Student: The target is a DUF2218 domain-containing protein from Actinomycetes: MTTAEGLVTTGRADRYLDQFAKHLAHQPGGIQARSDPDGSLLVDFGGATCRLRATADSLILYAEAAAPEELGGLQRRLTERLEQLGRRDGLAVRWSPDFIAAAPSEAGDHRGHGHHR

The starting nanobody, numbered sequentially along its chain, is: EVQLVESGGGLVQPGGSLTLSCAASGSTSSIIKMAWYRQAPGKKRELVAGILLLGLTYYMDSVKGRFTISRDNAKNSVYLQMNSLRAEDTAVYYCTARLIFFRSGEDAEYWGQGTLVTVSS

How does it sit?

Tutor: Every structure and binding outcome here is computed, not measured. The binder covers a face of beta strands. Its CDR2 loop lies against target Glu5, Leu7 and Arg94 through Ser96, while CDR3 reaches Asp38, Arg51, Arg53 and Tyr62. Binder Lys33, Tyr37, Leu47 and Tyr58 gather around target Asp57.

Student: Binder Leu53 touches target Tyr62, Leu54 touches Thr3, Ala4 and Glu5, and both make backbone hydrogen bonds to Glu5. What about Leu53 to Phe with Leu54 to Ile?

Tutor: Predicted affinity is far lower, with no reliable placement. Both remain hydrophobic, so shape may matter, but either substitution could be responsible.

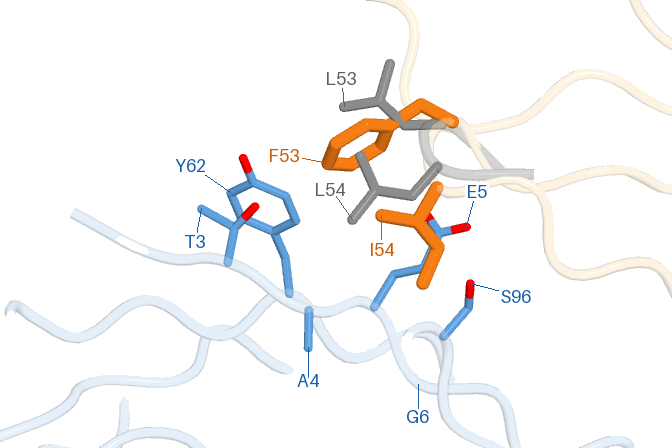
Leu53 to Phe and Leu54 to Ile are overlaid on the earlier pose, old side chains gray, new ones orange, and target residues, including Glu5 and Tyr62, blue. Only one of the repeated predictions is pictured each time, with dashes for its possible hydrogen bonds; the discussion ignores those that don't recur across predictions.

Student: Binder Tyr58 rests against target Leu7 and Asp57, hydrogen bonding to the latter. How does Tyr58 to Phe fare?

Tutor: It has much lower predicted affinity and an uncertain pose. Phe lacks only the hydroxyl, suggesting that a hydrogen bond matters here.

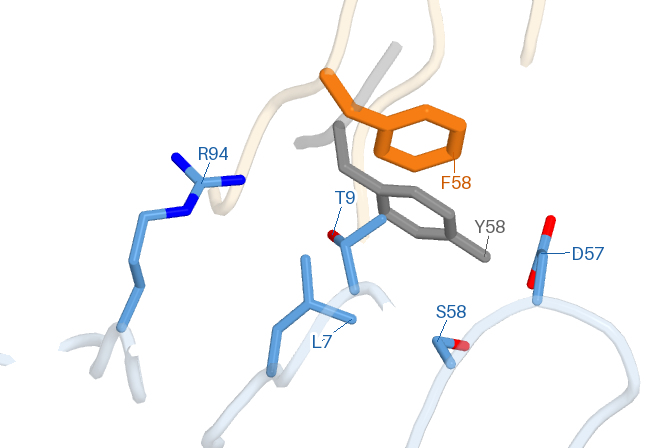
Tyr58 to Phe appears beside target Leu7 and Asp57.

Student: And Leu54 to Asp, where the leucine meets target Thr3 through Glu5?

Tutor: Predicted affinity falls steeply, and no clear pose emerges. A carboxylate may be repelled by target Glu5.

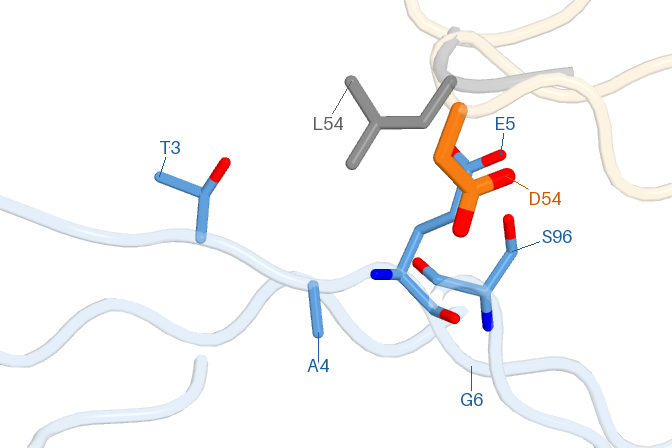
Leu54 to Asp is overlaid on the earlier pose near target Thr3 and Glu5.

Student: Binder Leu56 contacts target Glu5, Leu7 and Arg94 through Ser96. Suppose Leu56 to Tyr accompanies Leu53 to Arg, beside target Glu5 and Tyr62?

Tutor: That candidate is far lower in predicted affinity and cannot be placed confidently. The ring might crowd the leucine's niche, though neither substitution is isolated.

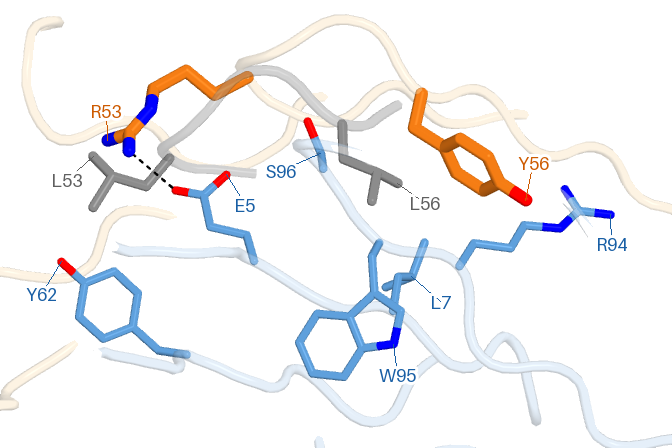
Leu53 to Arg and Leu56 to Tyr appear with target Glu5, Tyr62 and Trp95.

Student: What about Leu53 to Tyr with Leu54 to Arg, replacing leucines that touch target Tyr62 and Glu5?

Tutor: Predicted affinity is about the same, so the start remains the current lead. Binder Arg54 hydrogen bonds to target Thr3 and lies along Glu5, Ser96 and Pro97. Binder Tyr53 lacks the Tyr62 contact, and Gly55 and Leu56 lose backbone bonds to Glu5. Gains and losses plausibly cancel.

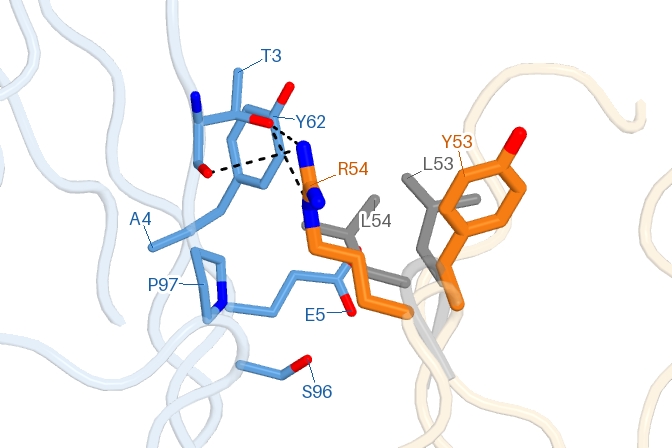
Leu53 to Tyr and Leu54 to Arg appear with target Thr3, Glu5 and Pro97.

Student: How about Leu54 to Asn, against that same target stretch, Thr3 through Glu5?

Tutor: Much lower predicted affinity follows, without a dependable pose. Asn is neutral, so charge probably isn't the whole story for Asp. Both may lack the hydrocarbon surface that Leu or Arg supplies.

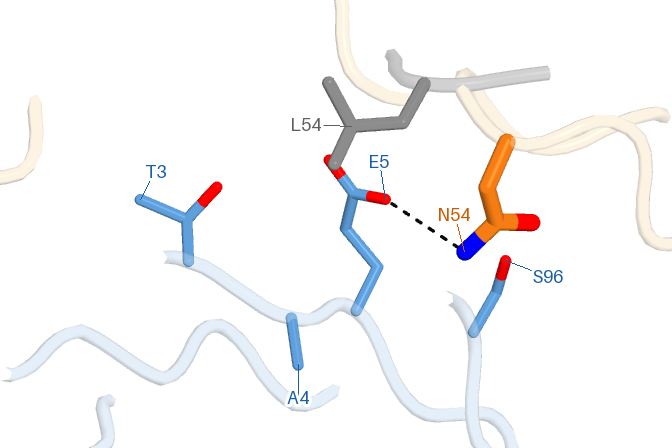
Leu54 to Asn is shown near target Thr3, Ala4 and Glu5.

Student: Binder Leu52 nestles among target Glu5, Leu7 and Ile60. What happens with Leu52 to Ser plus Leu53 to Lys, next to target Tyr62?

Tutor: Predicted affinity drops sharply, leaving the pose unresolved. Ser may be too small and polar for that hydrophobic patch, although Lys could contribute.

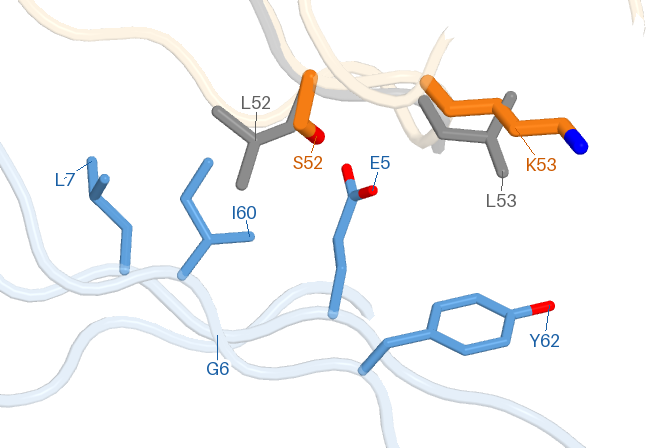
Leu52 to Ser and Leu53 to Lys are overlaid on the earlier pose by target Leu7, Ile60 and Tyr62.

Student: And Tyr58 to Thr, at the contact with target Leu7 and Asp57?

Tutor: Predicted affinity is far lower, with no trustworthy pose. Thr has a hydroxyl, but probably cannot reach a partner.

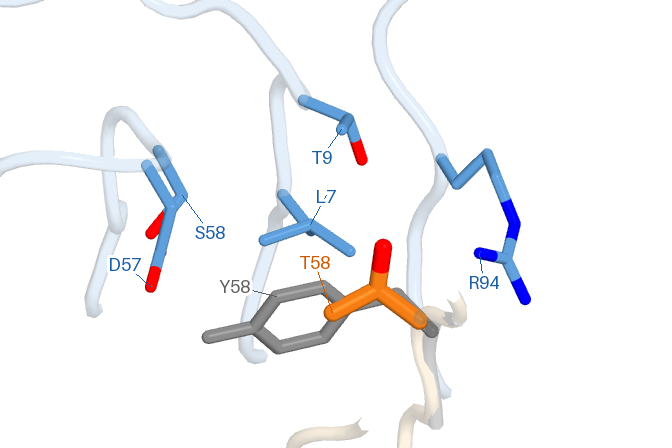
Tyr58 to Thr is overlaid on the earlier pose near target Leu7 and Asp57.

Student: In CDR1, Lys33 forms a salt bridge with target Asp57, hydrogen bonds to Thr55 and touches Ile60. What does Lys33 to Glu do?

Tutor: It lowers predicted affinity, and placement is uncertain. Reversing the charge likely turns attraction to Asp57 into repulsion.

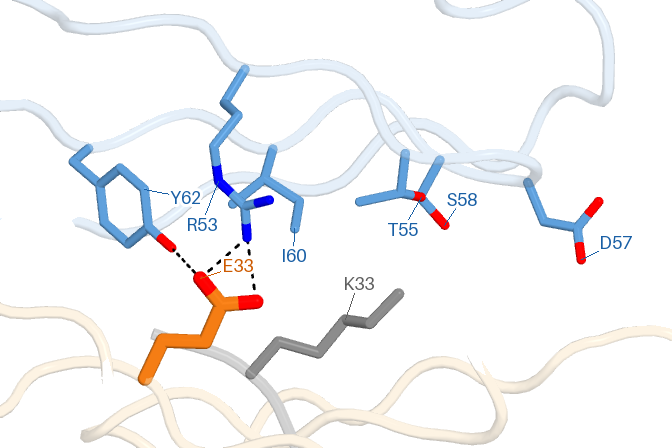
Lys33 to Glu appears with target Thr55, Asp57 and Ile60.

Student: In CDR3, Arg98 sits close to target Arg53. What about Arg98 to Val?

Tutor: Predicted affinity is far higher, making this the current lead. Val98 rests against target Thr55, while binder Leu56 loses contact with Leu7. The likely benefit is relief of repulsion between positive charges, plus the new packing.

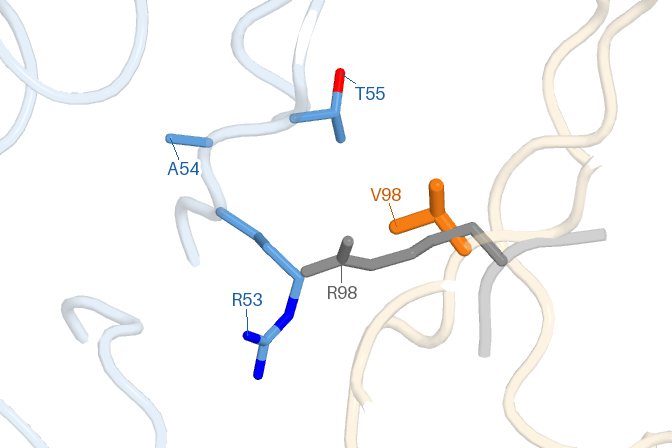
Arg98 to Val is shown beside target Arg53 and Thr55.

Student: With Val98 kept, binder Phe102 touches target Asp38 and Arg53. How about Phe102 to Asp with Leu52 to His, at the target's Leu7 patch?

Tutor: The pair gives much lower predicted affinity and no settled pose. His may suit the hydrophobic patch poorly, or Asp may repel target Asp38.

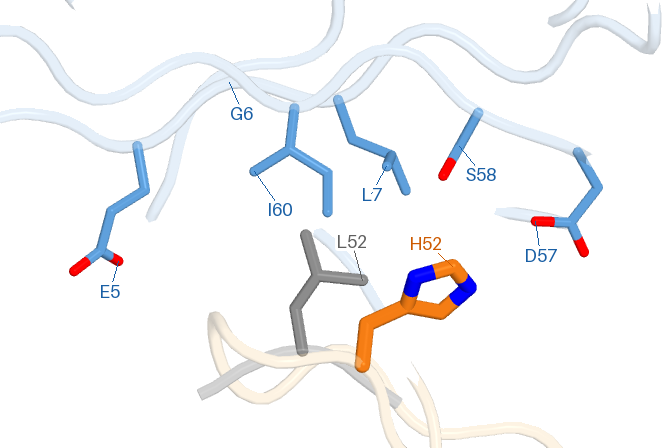
Leu52 to His appears among target Glu5, Leu7 and Ile60.

Student: Binder Ala108, in CDR3, only grazes target Arg53. What if Ala108 to Asp joins Tyr58 to Val, at the Leu7 and Asp57 contact?

Tutor: Predicted affinity comes out lower. Val58 touches target Thr9 instead, and Asp108 hardly engages Arg53. Binder Lys33 trades its hydrogen bond to Thr55 for one to Ser58. Losing the tyrosine's contacts is a plausible cause, though not an isolated one.

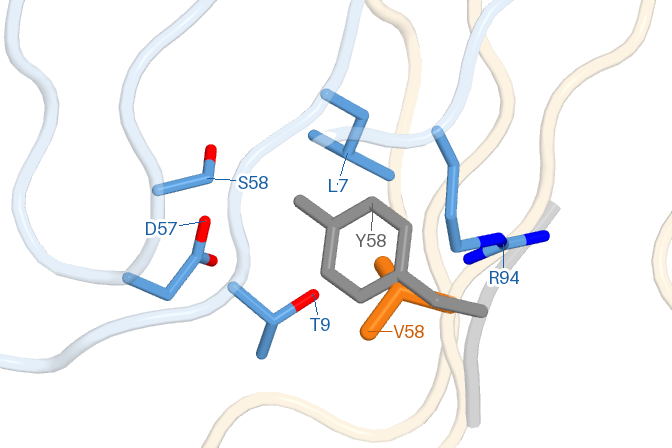
Tyr58 to Val is shown with target Leu7, Thr9 and Asp57.

Student: And Leu52 to Tyr, by target Leu7 and Ile60, with Phe102 to Met, by target Asp38 and Arg53?

Tutor: There is a large fall in predicted affinity, and the pose is unclear. Tyr may be too bulky. Every candidate replacing Leu52 fares badly, but each carries another substitution.

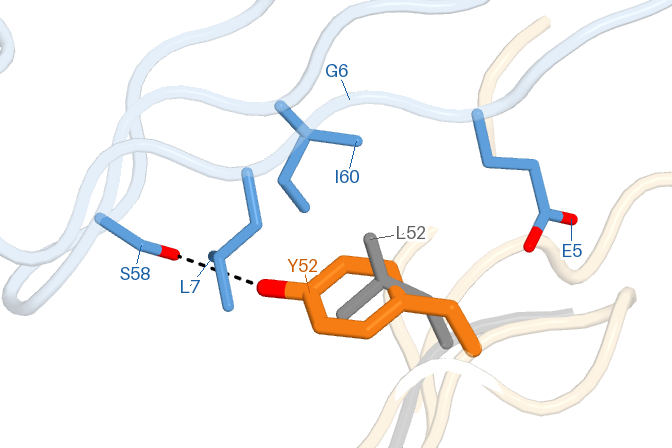
Leu52 to Tyr appears near target Glu5, Leu7 and Ile60.

Student: Binder Gly105 has no consistent target contact. What about Gly105 to Lys with Phe102 to Pro, replacing the ring against target Asp38 and Arg53?

Tutor: Predicted affinity is higher, and both join Val98 in the current lead. Pro102 keeps those contacts, Lys105 reaches target Asp38 and Gly39, and Ala108 settles against Arg53, though binder Ile100 loses its backbone bond there. Pro may stiffen the loop, and Lys may complement the acidic Asp38; their contributions cannot be separated.

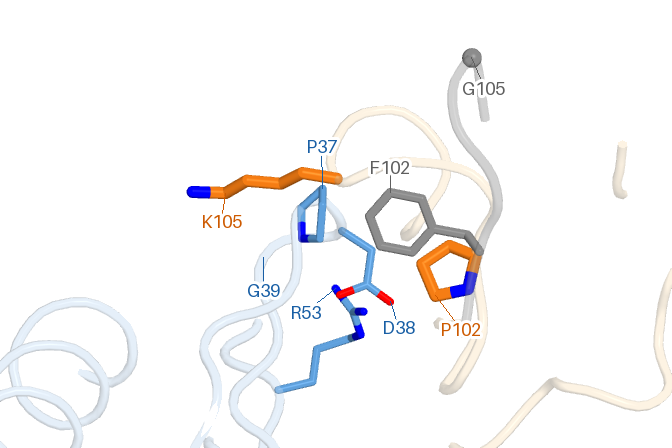
Phe102 to Pro and Gly105 to Lys appear with target Asp38, Gly39 and Arg53.

Student: Binder Phe101 now lies against target Arg51 and Tyr62. What does Phe101 to Tyr do?

Tutor: It leaves predicted affinity essentially unchanged, so Phe stays. Tyr101 keeps the Arg51 contact but loses Tyr62, and its hydroxyl apparently adds little.

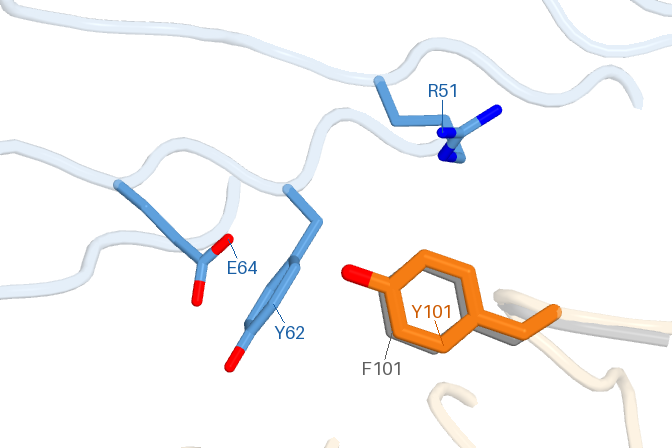
Phe101 to Tyr is shown beside target Arg51, Tyr62 and Glu64.

Student: Binder Leu53 now makes just its backbone bond to target Glu5, while Tyr58 still meets Leu7 and Asp57. How about Leu53 to Arg with Tyr58 to Glu?

Tutor: This candidate has higher predicted affinity and becomes the current lead. Binder Arg53 keeps the backbone bond and adds a salt bridge to Glu5. Glu58 touches target Leu7 and hydrogen bonds to Thr9 and Ser58. These gains presumably outweigh binder Lys33 losing its bonds to Thr55 and Asp57, but neither substitution earns sole credit. The earlier loss with Leu53 to Arg may reflect its Tyr56 partner or the different background.

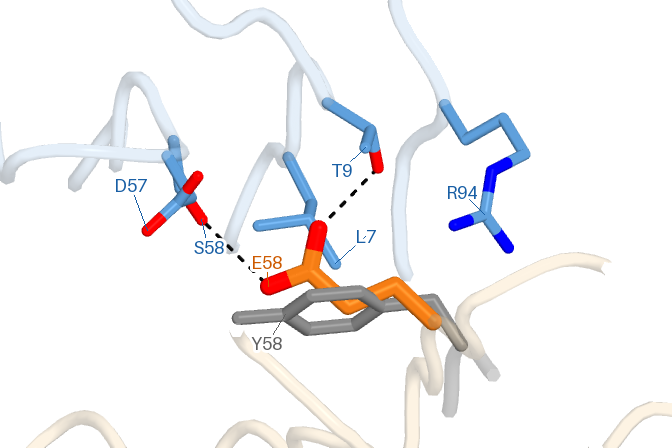
Tyr58 to Glu appears with target Leu7, Thr9 and Ser58.

Student: Which design ranks best overall?

Tutor: The one combining Leu53 to Arg, Tyr58 to Glu, Arg98 to Val, Phe102 to Pro and Gly105 to Lys. Its interface is confidently modelled, and its predicted affinity is far higher than the start's.

Its sequence is: EVQLVESGGGLVQPGGSLTLSCAASGSTSSIIKMAWYRQAPGKKRELVAGILRLGLTEYMDSVKGRFTISRDNAKNSVYLQMNSLRAEDTAVYYCTAVLIFPRSKEDAEYWGQGTLVTVSS

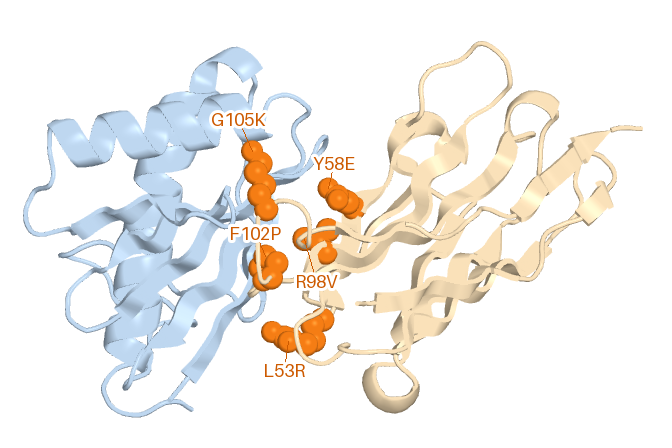
The final complex shows the target in pale blue and the binder in pale orange, with substituted side chains as orange spheres.

Student: So what does this target want from a binder?

Tutor: In CDR3, the predictions most clearly favor a compact, uncharged residue at 98, near target Thr55 and Arg53. They also favor Pro102 together with Lys105 beside the target's Asp38 loop, and accept Phe or Tyr at 101.

In CDR2, they favor keeping leucines at 52 and 56 over target Leu7, although that evidence comes from paired substitutions. Position 54 suits Leu, or Arg alongside Tyr53. Position 58 seems to need a polar group long enough to hydrogen bond: Tyr reaching target Asp57, or Glu reaching Thr9 and Ser58, the latter paired with binder Arg53 facing Glu5. Nearby, binder Lys33 and Tyr37 supply polar contacts around target Asp57 and Ser58.

The predictions disfavor Arg at binder position 98, an acid at 33, short polar residues at 54, and side chains at 58 that cannot make a hydrogen bond to the target.